The starting design is a 120-residue nanobody directed at a HesB family protein from Thiotrichales.

Target: MVEVFDPNASSILEVTDAAAKHFKKHLDKHDGCIGIYVGTKVMGCSGLAYDVDFVKQQPQDTQKVQQHGINFFVSNKSMDFLNGLKIDYVKHDFGLYKLEYTNPNESARCGCGESFTV

Starting nanobody: QVQLVESGGGLVQAGGSLRLSCAASGFTISTYIMNWFRRAPGKEREFVAAILGRRGSPFYTDSVQGRFTISRDHAKNTVSLQMNSLRPEDTAVYYCAASTRARLNEYAYWGQGTRVTVSA

Predicted complex (target, then binder):
Amino acid sequence: MVEVFDPNASSILEVTDAAAKHFKKHLDKHDGCIGIYVGTKVMGCSGLAYDVDFVKQQPQDTQKVQQHGINFFVSNKSMDFLNGLKIDYVKHDFGLYKLEYTNPNESARCGCGESFTV
Amino acid sequence: QVQLVESGGGLVQAGGSLRLSCAASGFTISTYIMNWFRRAPGKEREFVAAILGRRGSPFYTDSVQGRFTISRDHAKNTVSLQMNSLRPEDTAVYYCAASTRARLNEYAYWGQGTRVTVSA
């Protein structure tokens, strides 16, 4: 396994103002938390999910990325996949807010609305 | 025009091995997360393995960790699942599926599946 510093990785995460406000509120409410873990996990029978969690210390096998004065601890295992990821906090159907993950470098979609084909 | 075609299924004795392959056409697998799912008779479809990122980081459900290996070949545009130390409970139809970064657990494309039977 090779850890590679990639100059393009200087924008490993892009956290919107809305997401930053959401994260700051929760950090203020959780005594002892120093930042946010970002990775991926297997979520039972449903498959992979983003794993975003508040942490009290830097988790093993992570790289610290600072945005909006918030420490993000990004999983080295998922680093390559997460590179360039945009994290937003948006209102969805029925007024529910949730984190939304997009790749700002994605090109035209193939008609399914969420994937791309050029 | 997008298609995922699985192959490599069959009948094998417990403790044996099989290698499944999934050939993708109409899209490049490097721009998707490639997944294997399985459905045993009378059960819900369940996640088995996924491979993601430029470097090909693998993720597995607990019951196959250490026995199954997911891999991909960008030149052939295929994803494979090496299944070792097979058990009767691994008997299922295995499906290849593609998802994106935006919706990790929503699958844009599915194959029709390949049947694996593991005899005692």

Every structure and binding outcome here comes from prediction, with nothing measured. Numbering runs sequentially along each chain, without an antibody scheme, and residues are the nanobody's unless marked as the target's.

Framework residues Phe37, Glu46 and Phe47 lie against the target's Val42 to Gly47 stretch. CDR2 meets a helical patch at target Lys77, Asp80 and Phe81, with Ile33 of CDR1 also touching that phenylalanine. CDR3 spans the gap between this patch and the target strand carrying Leu48, Ala49 and Tyr50. This design is the first reference, meaning the best design so far, on which each trial builds.

## Trial 1: positions 101 and 103

Threonine in place of Arg101, with glutamate in place of Arg103, is likely to be very detrimental to binding. Arg101 hydrogen-bonds to the backbone of target Phe81 and Asn83, whereas Arg103 has no stable contact. The variant cannot be placed reliably. Losing arginine's reach at 101 is a plausible cause, though the loop's charge also changes sharply.

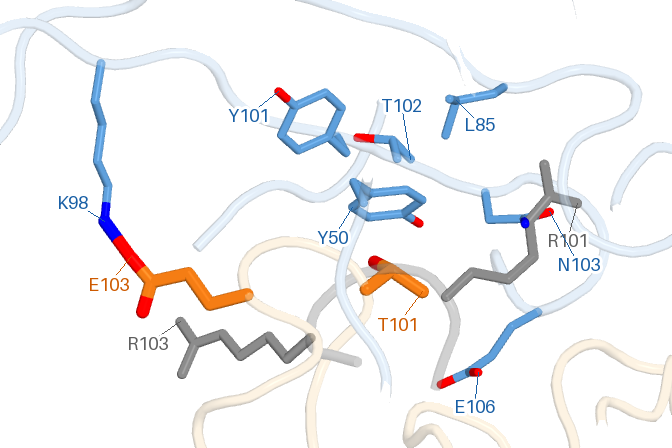
Thr101 and Glu103 near target Tyr50, Leu85 and Asn103, with old side chains gray, new ones orange and target residues blue. Each close-up shows one of several predicted models, with close polar atoms joined by dashes; the text follows the consensus of the predictions, so the two can differ.

## Trial 2: positions 100, 104 and 105

With valine in place of Thr100, glycine in place of Leu104 and arginine in place of Asn105, predicted engagement wanes sharply. No dependable pose emerges. Of these CDR3 residues, only Leu104 has substantial contacts, against target Leu48, Ala49, Tyr50 and Phe81, so glycine probably leaves a hydrophobic gap.

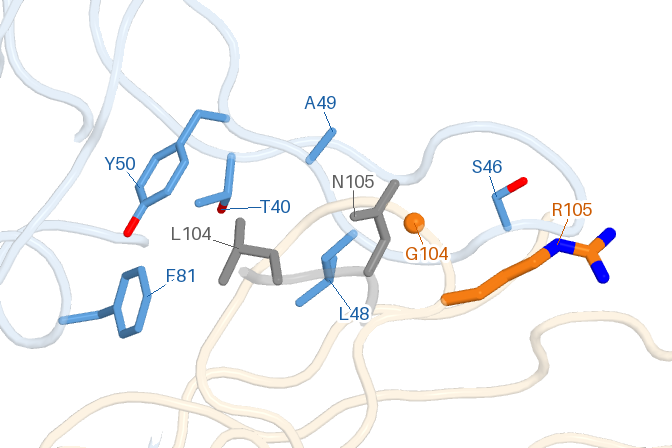
Gly104 and Arg105, overlaid on the earlier pose, near target Leu48, Tyr50 and Phe81.

## Trial 3: positions 33 and 52

As a result of alanine in place of Ile33 and isoleucine in place of Leu52, predicted affinity increases. The nanobody shifts, both positions keep contact with target Phe81, and Ile52 also reaches target Leu48 and Ser78. The reshaped pair may fit this largely nonpolar surface better. Both changes carry forward.

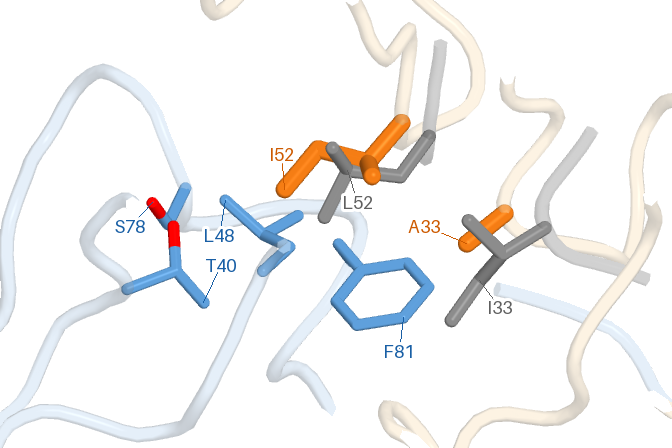
Ala33 and Ile52 near target Leu48, Ser78 and Phe81.

## Trial 4: positions 33, 54 and 105

Engineered into the reference, valine in place of Ala33, serine in place of Arg54 and arginine in place of Asn105 tighten modelled binding. The pose moves again, with Val33 still on target Phe81. Ser54 adds a side-chain hydrogen bond to target Asp80. Where Asn105 only grazes target Leu48, the longer Arg105 lies along target Ser46 to Ala49 and hydrogen-bonds to that serine. Either gain could contribute, and all three changes are kept.

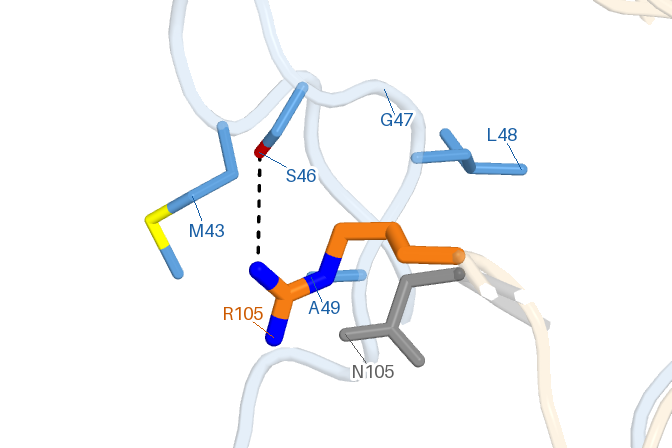
Arg105 beside target Ser46, Gly47, Leu48 and Ala49.

## Trial 5: positions 53, 57 and 102

The variant with asparagine in place of Gly53, tryptophan in place of Ser57 and valine in place of Ala102 is predicted to bind far less tightly than the reference. It finds no convincing pose. Ser57 normally hydrogen-bonds to the backbone of target Lys77, while Gly53 and Ala102 skim the surface. Enlarging all three may crowd the interface.

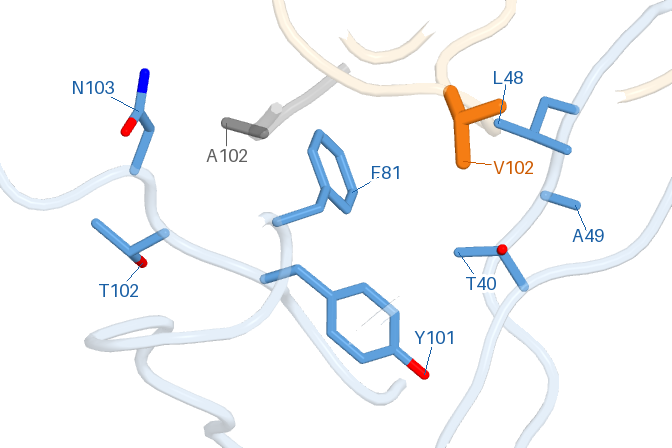
Val102, overlaid on the earlier pose, near target Tyr101, Thr102 and Asn103.

## Trial 6: positions 101 and 102

Tyrosine in place of Arg101, with phenylalanine in place of Ala102, is expected to harm binding greatly. Tyr101 keeps the backbone hydrogen bond to target Tyr50 but loses arginine's bonds to target Phe81, Asn83 and Asn103. Phe102 gains packing along target Glu100 to Thr102, while Val33, Ile52 and Ser57 each lose a contact. The added aromatic surface apparently cannot make up for these losses.

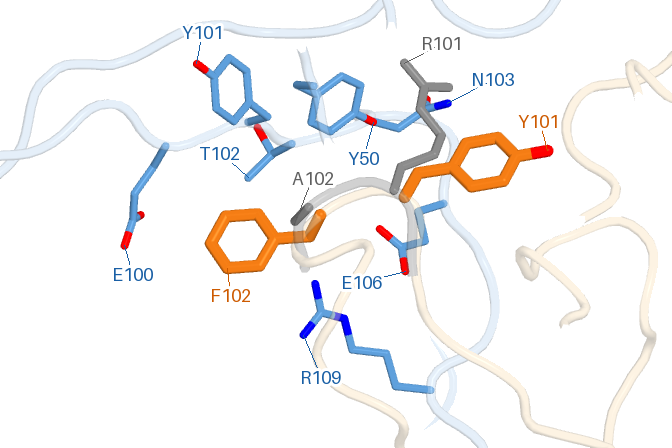
Tyr101 and Phe102 near target Tyr50, Thr102 and Glu106, with the old binder overlaid on the new pose.

## Trial 7: positions 59, 102 and 105

With serine in place of Phe59, leucine in place of Ala102 and asparagine in place of Arg105, computed engagement weakens. In a shifted pose, Ser59 retains target Leu48 but loses target Thr40 and Lys77, and Asn105 only brushes the strand. Leu102 gains contact with target Thr102 and Asn103, seemingly too little to offset shortening two well-packed side chains.

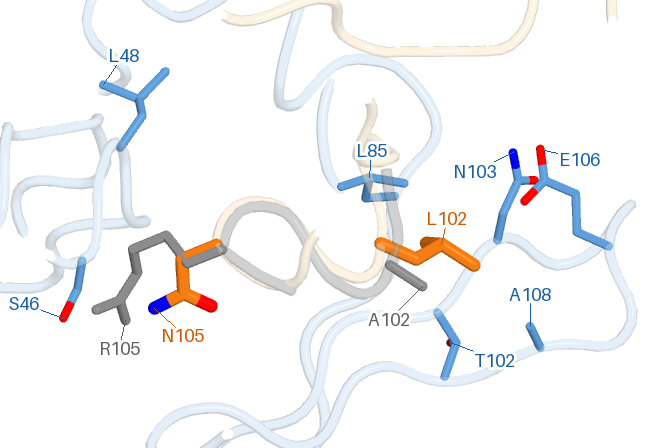
Asn105 and Leu102 near target Ser46, Leu48 and Thr102, with the old binder overlaid on the new pose.

## Trial 8: positions 50, 53 and 54

With tryptophan in place of Ala50, valine in place of Gly53 and lysine in place of Ser54, predicted affinity falls steeply. The variant's placement is uncertain. Ala50 and Gly53 sit close to target Leu48 and Phe81 respectively and may lack room to grow, while lysine removes the hydroxyl that bonds to target Asp80.

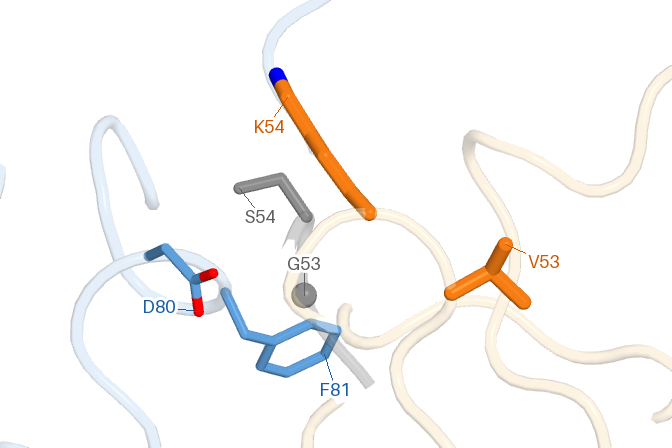
Val53 and Lys54, overlaid on the earlier pose, near target Asp80 and Phe81.

## Trial 9: positions 57, 59 and 101

Built into the reference, glutamine in place of Ser57, tyrosine in place of Phe59 and tryptophan in place of Arg101 loosen modelled binding. Tyr59 keeps the ring's packing and adds hydrogen bonds to target Thr40 and Ser78. However, Gln57 loses the bond to target Lys77, and Trp101 those to target Phe81, Asn83 and Asn103. These losses may mask an acceptable tyrosine.

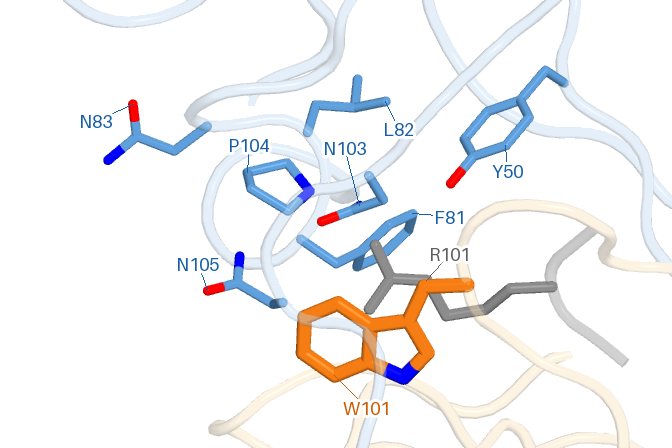
Trp101 near target Tyr50, Phe81, Asn83 and Asn103.

## Trial 10: positions 33, 52 and 104

The variant with isoleucine in place of Val33, leucine in place of Ile52 and isoleucine in place of Leu104 is predicted to bind more tightly than the reference. Positions 33 and 52 regain their starting residues, both against target Phe81. Ile104 holds target Leu48 to Tyr50 but releases target Phe81, which Phe59 now touches. Ser54 and Arg55 lose hydrogen bonds to target Asp80, so the contacts do not clearly explain the gain. All three changes carry forward.

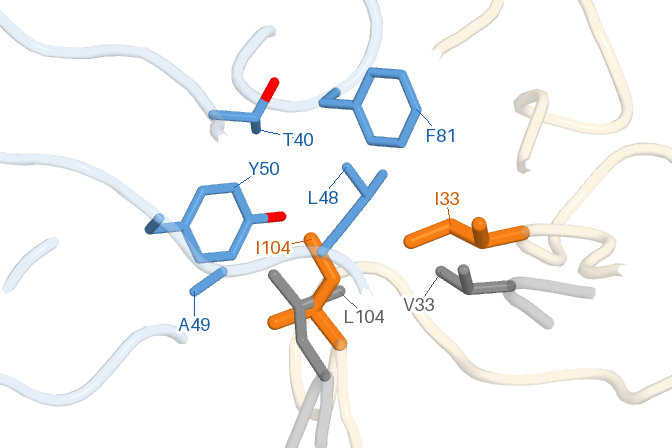
Ile104 and Ile33 near target Leu48, Tyr50 and Phe81.

## Trial 11: positions 57 and 59

Glycine in place of Ser57, with arginine in place of Phe59, is likely to impair binding. Arg59 hydrogen-bonds to target Thr40 and Ser78, but neither position still packs against target Lys77, and Arg55 loses its packing with target Asp80. New polar bonds appear a poor trade for that close fit.

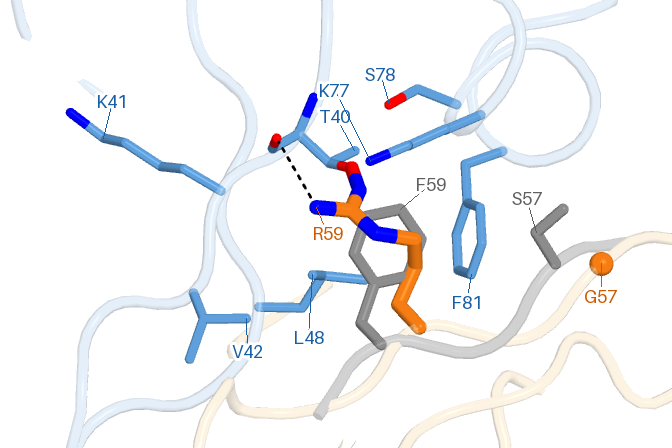
Arg59 and Gly57 near target Thr40, Lys77 and Ser78.

## Trial 12: positions 52, 57 and 104

With isoleucine in place of Leu52, asparagine in place of Ser57 and glycine in place of Ile104, predicted engagement drops sharply. There is no trustworthy pose. Ile52 is tolerated in earlier references, so suspicion falls on glycine stripping the packing from target Leu48 to Tyr50, as in trial 2. Asn57 may also disturb the contact with target Lys77.

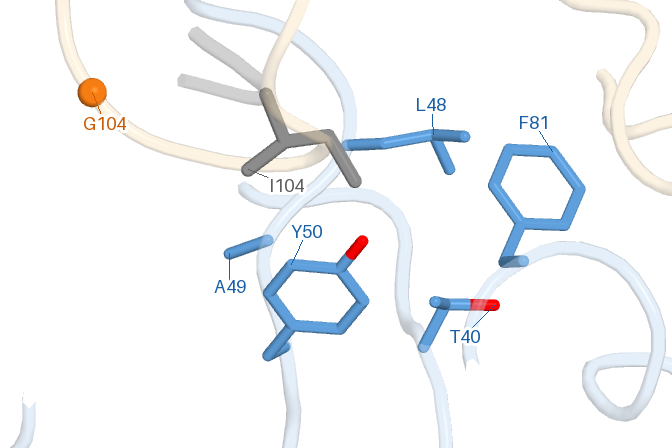
Gly104, overlaid on the earlier pose, near target Leu48, Ala49 and Tyr50.

## Trial 13: positions 59 and 105

As a result of arginine in place of Phe59 and glutamate in place of Arg105, computed affinity decreases greatly. The variant has no well-defined pose. Arg59 accompanies a milder loss in trial 11, suggesting that a shorter, acidic residue at 105 is ill suited to covering target Gly47 to Ala49.

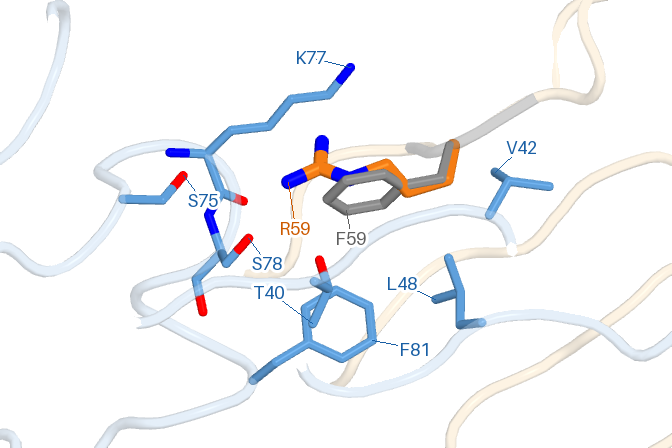
Arg59, overlaid on the earlier pose, near target Thr40, Leu48 and Lys77.

## Trial 14: positions 33, 101 and 104

Introduced together, leucine in place of Ile33, phenylalanine in place of Arg101 and tyrosine in place of Ile104 greatly loosen predicted binding. No reliable complex results. Phenylalanine cannot reproduce arginine's hydrogen bonds to the backbone of target Asp80, Phe81 and Asn83, and tyrosine may be too bulky against the strand. The effect of Leu33 beside target Phe81 cannot be separated out.

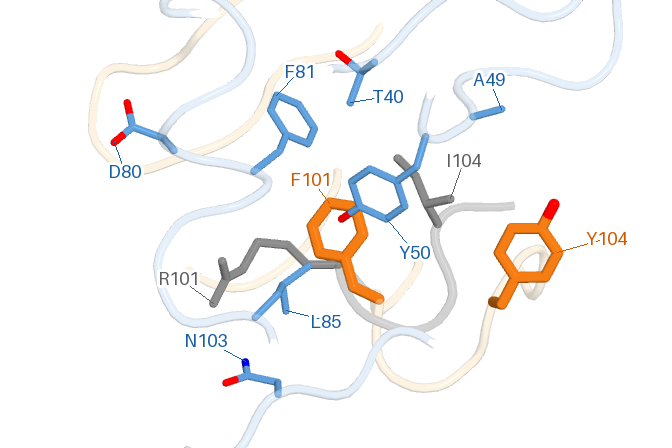
Phe101 and Tyr104, overlaid on the earlier pose, near target Tyr50, Asp80 and Phe81.

## Trial 15: positions 56, 58 and 102

The variant with arginine in place of Gly56, aspartate in place of Pro58 and histidine in place of Ala102 is expected to bind far less tightly than the reference. Arg56 finds no lasting partner, Asp58 makes a backbone hydrogen bond to target Lys77, and His102 adds contact with target Asn103. These contacts do not explain the loss; glycine and proline may help shape CDR2.

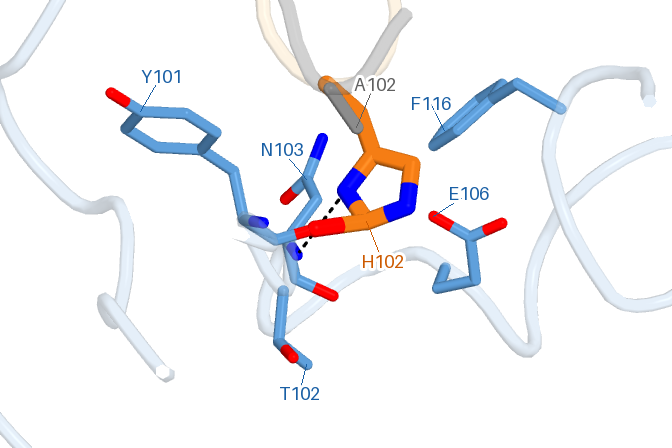
His102 near target Tyr101, Thr102 and Asn103.

## Trial 16: positions 56 and 57

Methionine in place of Gly56, with glutamine in place of Ser57, is likely detrimental to binding. Position 56 still only grazes target Asp80, and position 57 still rests on target Lys77. The contacts offer no clear cause, although this part of CDR2 may prefer small residues.

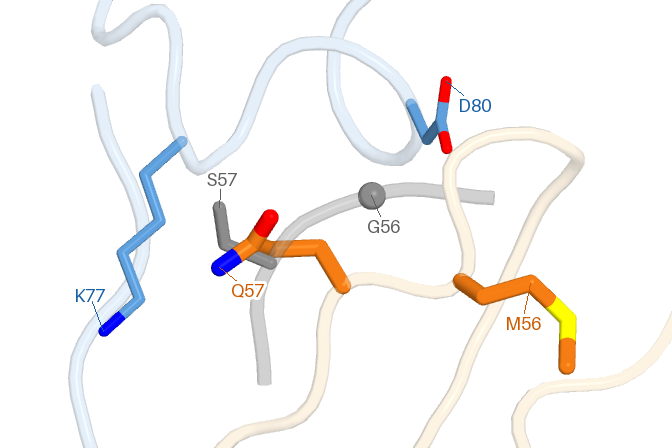
Met56 and Gln57 near target Lys77 and Asp80.

## What the predictions favor

The best design comes from trial 10 and is predicted to bind far better than the start. It carries serine in place of Arg54, isoleucine in place of Leu104 and arginine in place of Asn105.

Final nanobody: QVQLVESGGGLVQAGGSLRLSCAASGFTISTYIMNWFRRAPGKEREFVAAILGSRGSPFYTDSVQGRFTISRDHAKNTVSLQMNSLRPEDTAVYYCAASTRARIREYAYWGQGTRVTVSA

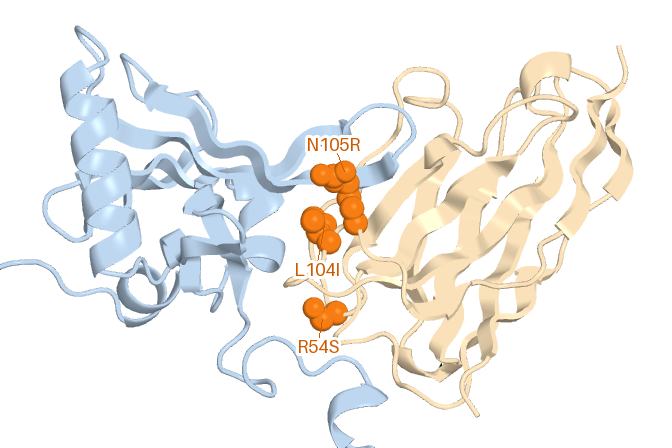
The final complex, with the target pale blue, the nanobody pale orange and side chains that differ from the start as orange spheres.

The predictions favor hydrophobic cover over the target's Phe81 and its Leu48 to Tyr50 strand: aliphatic residues at 33 and 52, an aromatic ring at 59, and isoleucine or leucine at 104. They also favor arginine at 101, donating hydrogen bonds to the target backbone, and at 105, lying along the strand. Arg55 forms a salt bridge with target Asp80, while Phe37, Glu46, Phe47 and Tyr107 hold the region around target Cys45 and Ser46, though none of these five is varied.

The predictions disfavor glycine at 104, aromatics or threonine at 101, glutamate at 105, serine or arginine at 59, and added bulk at 50, 53, 56, 57 and 102. Because every trial combines changes, each preference remains an inference.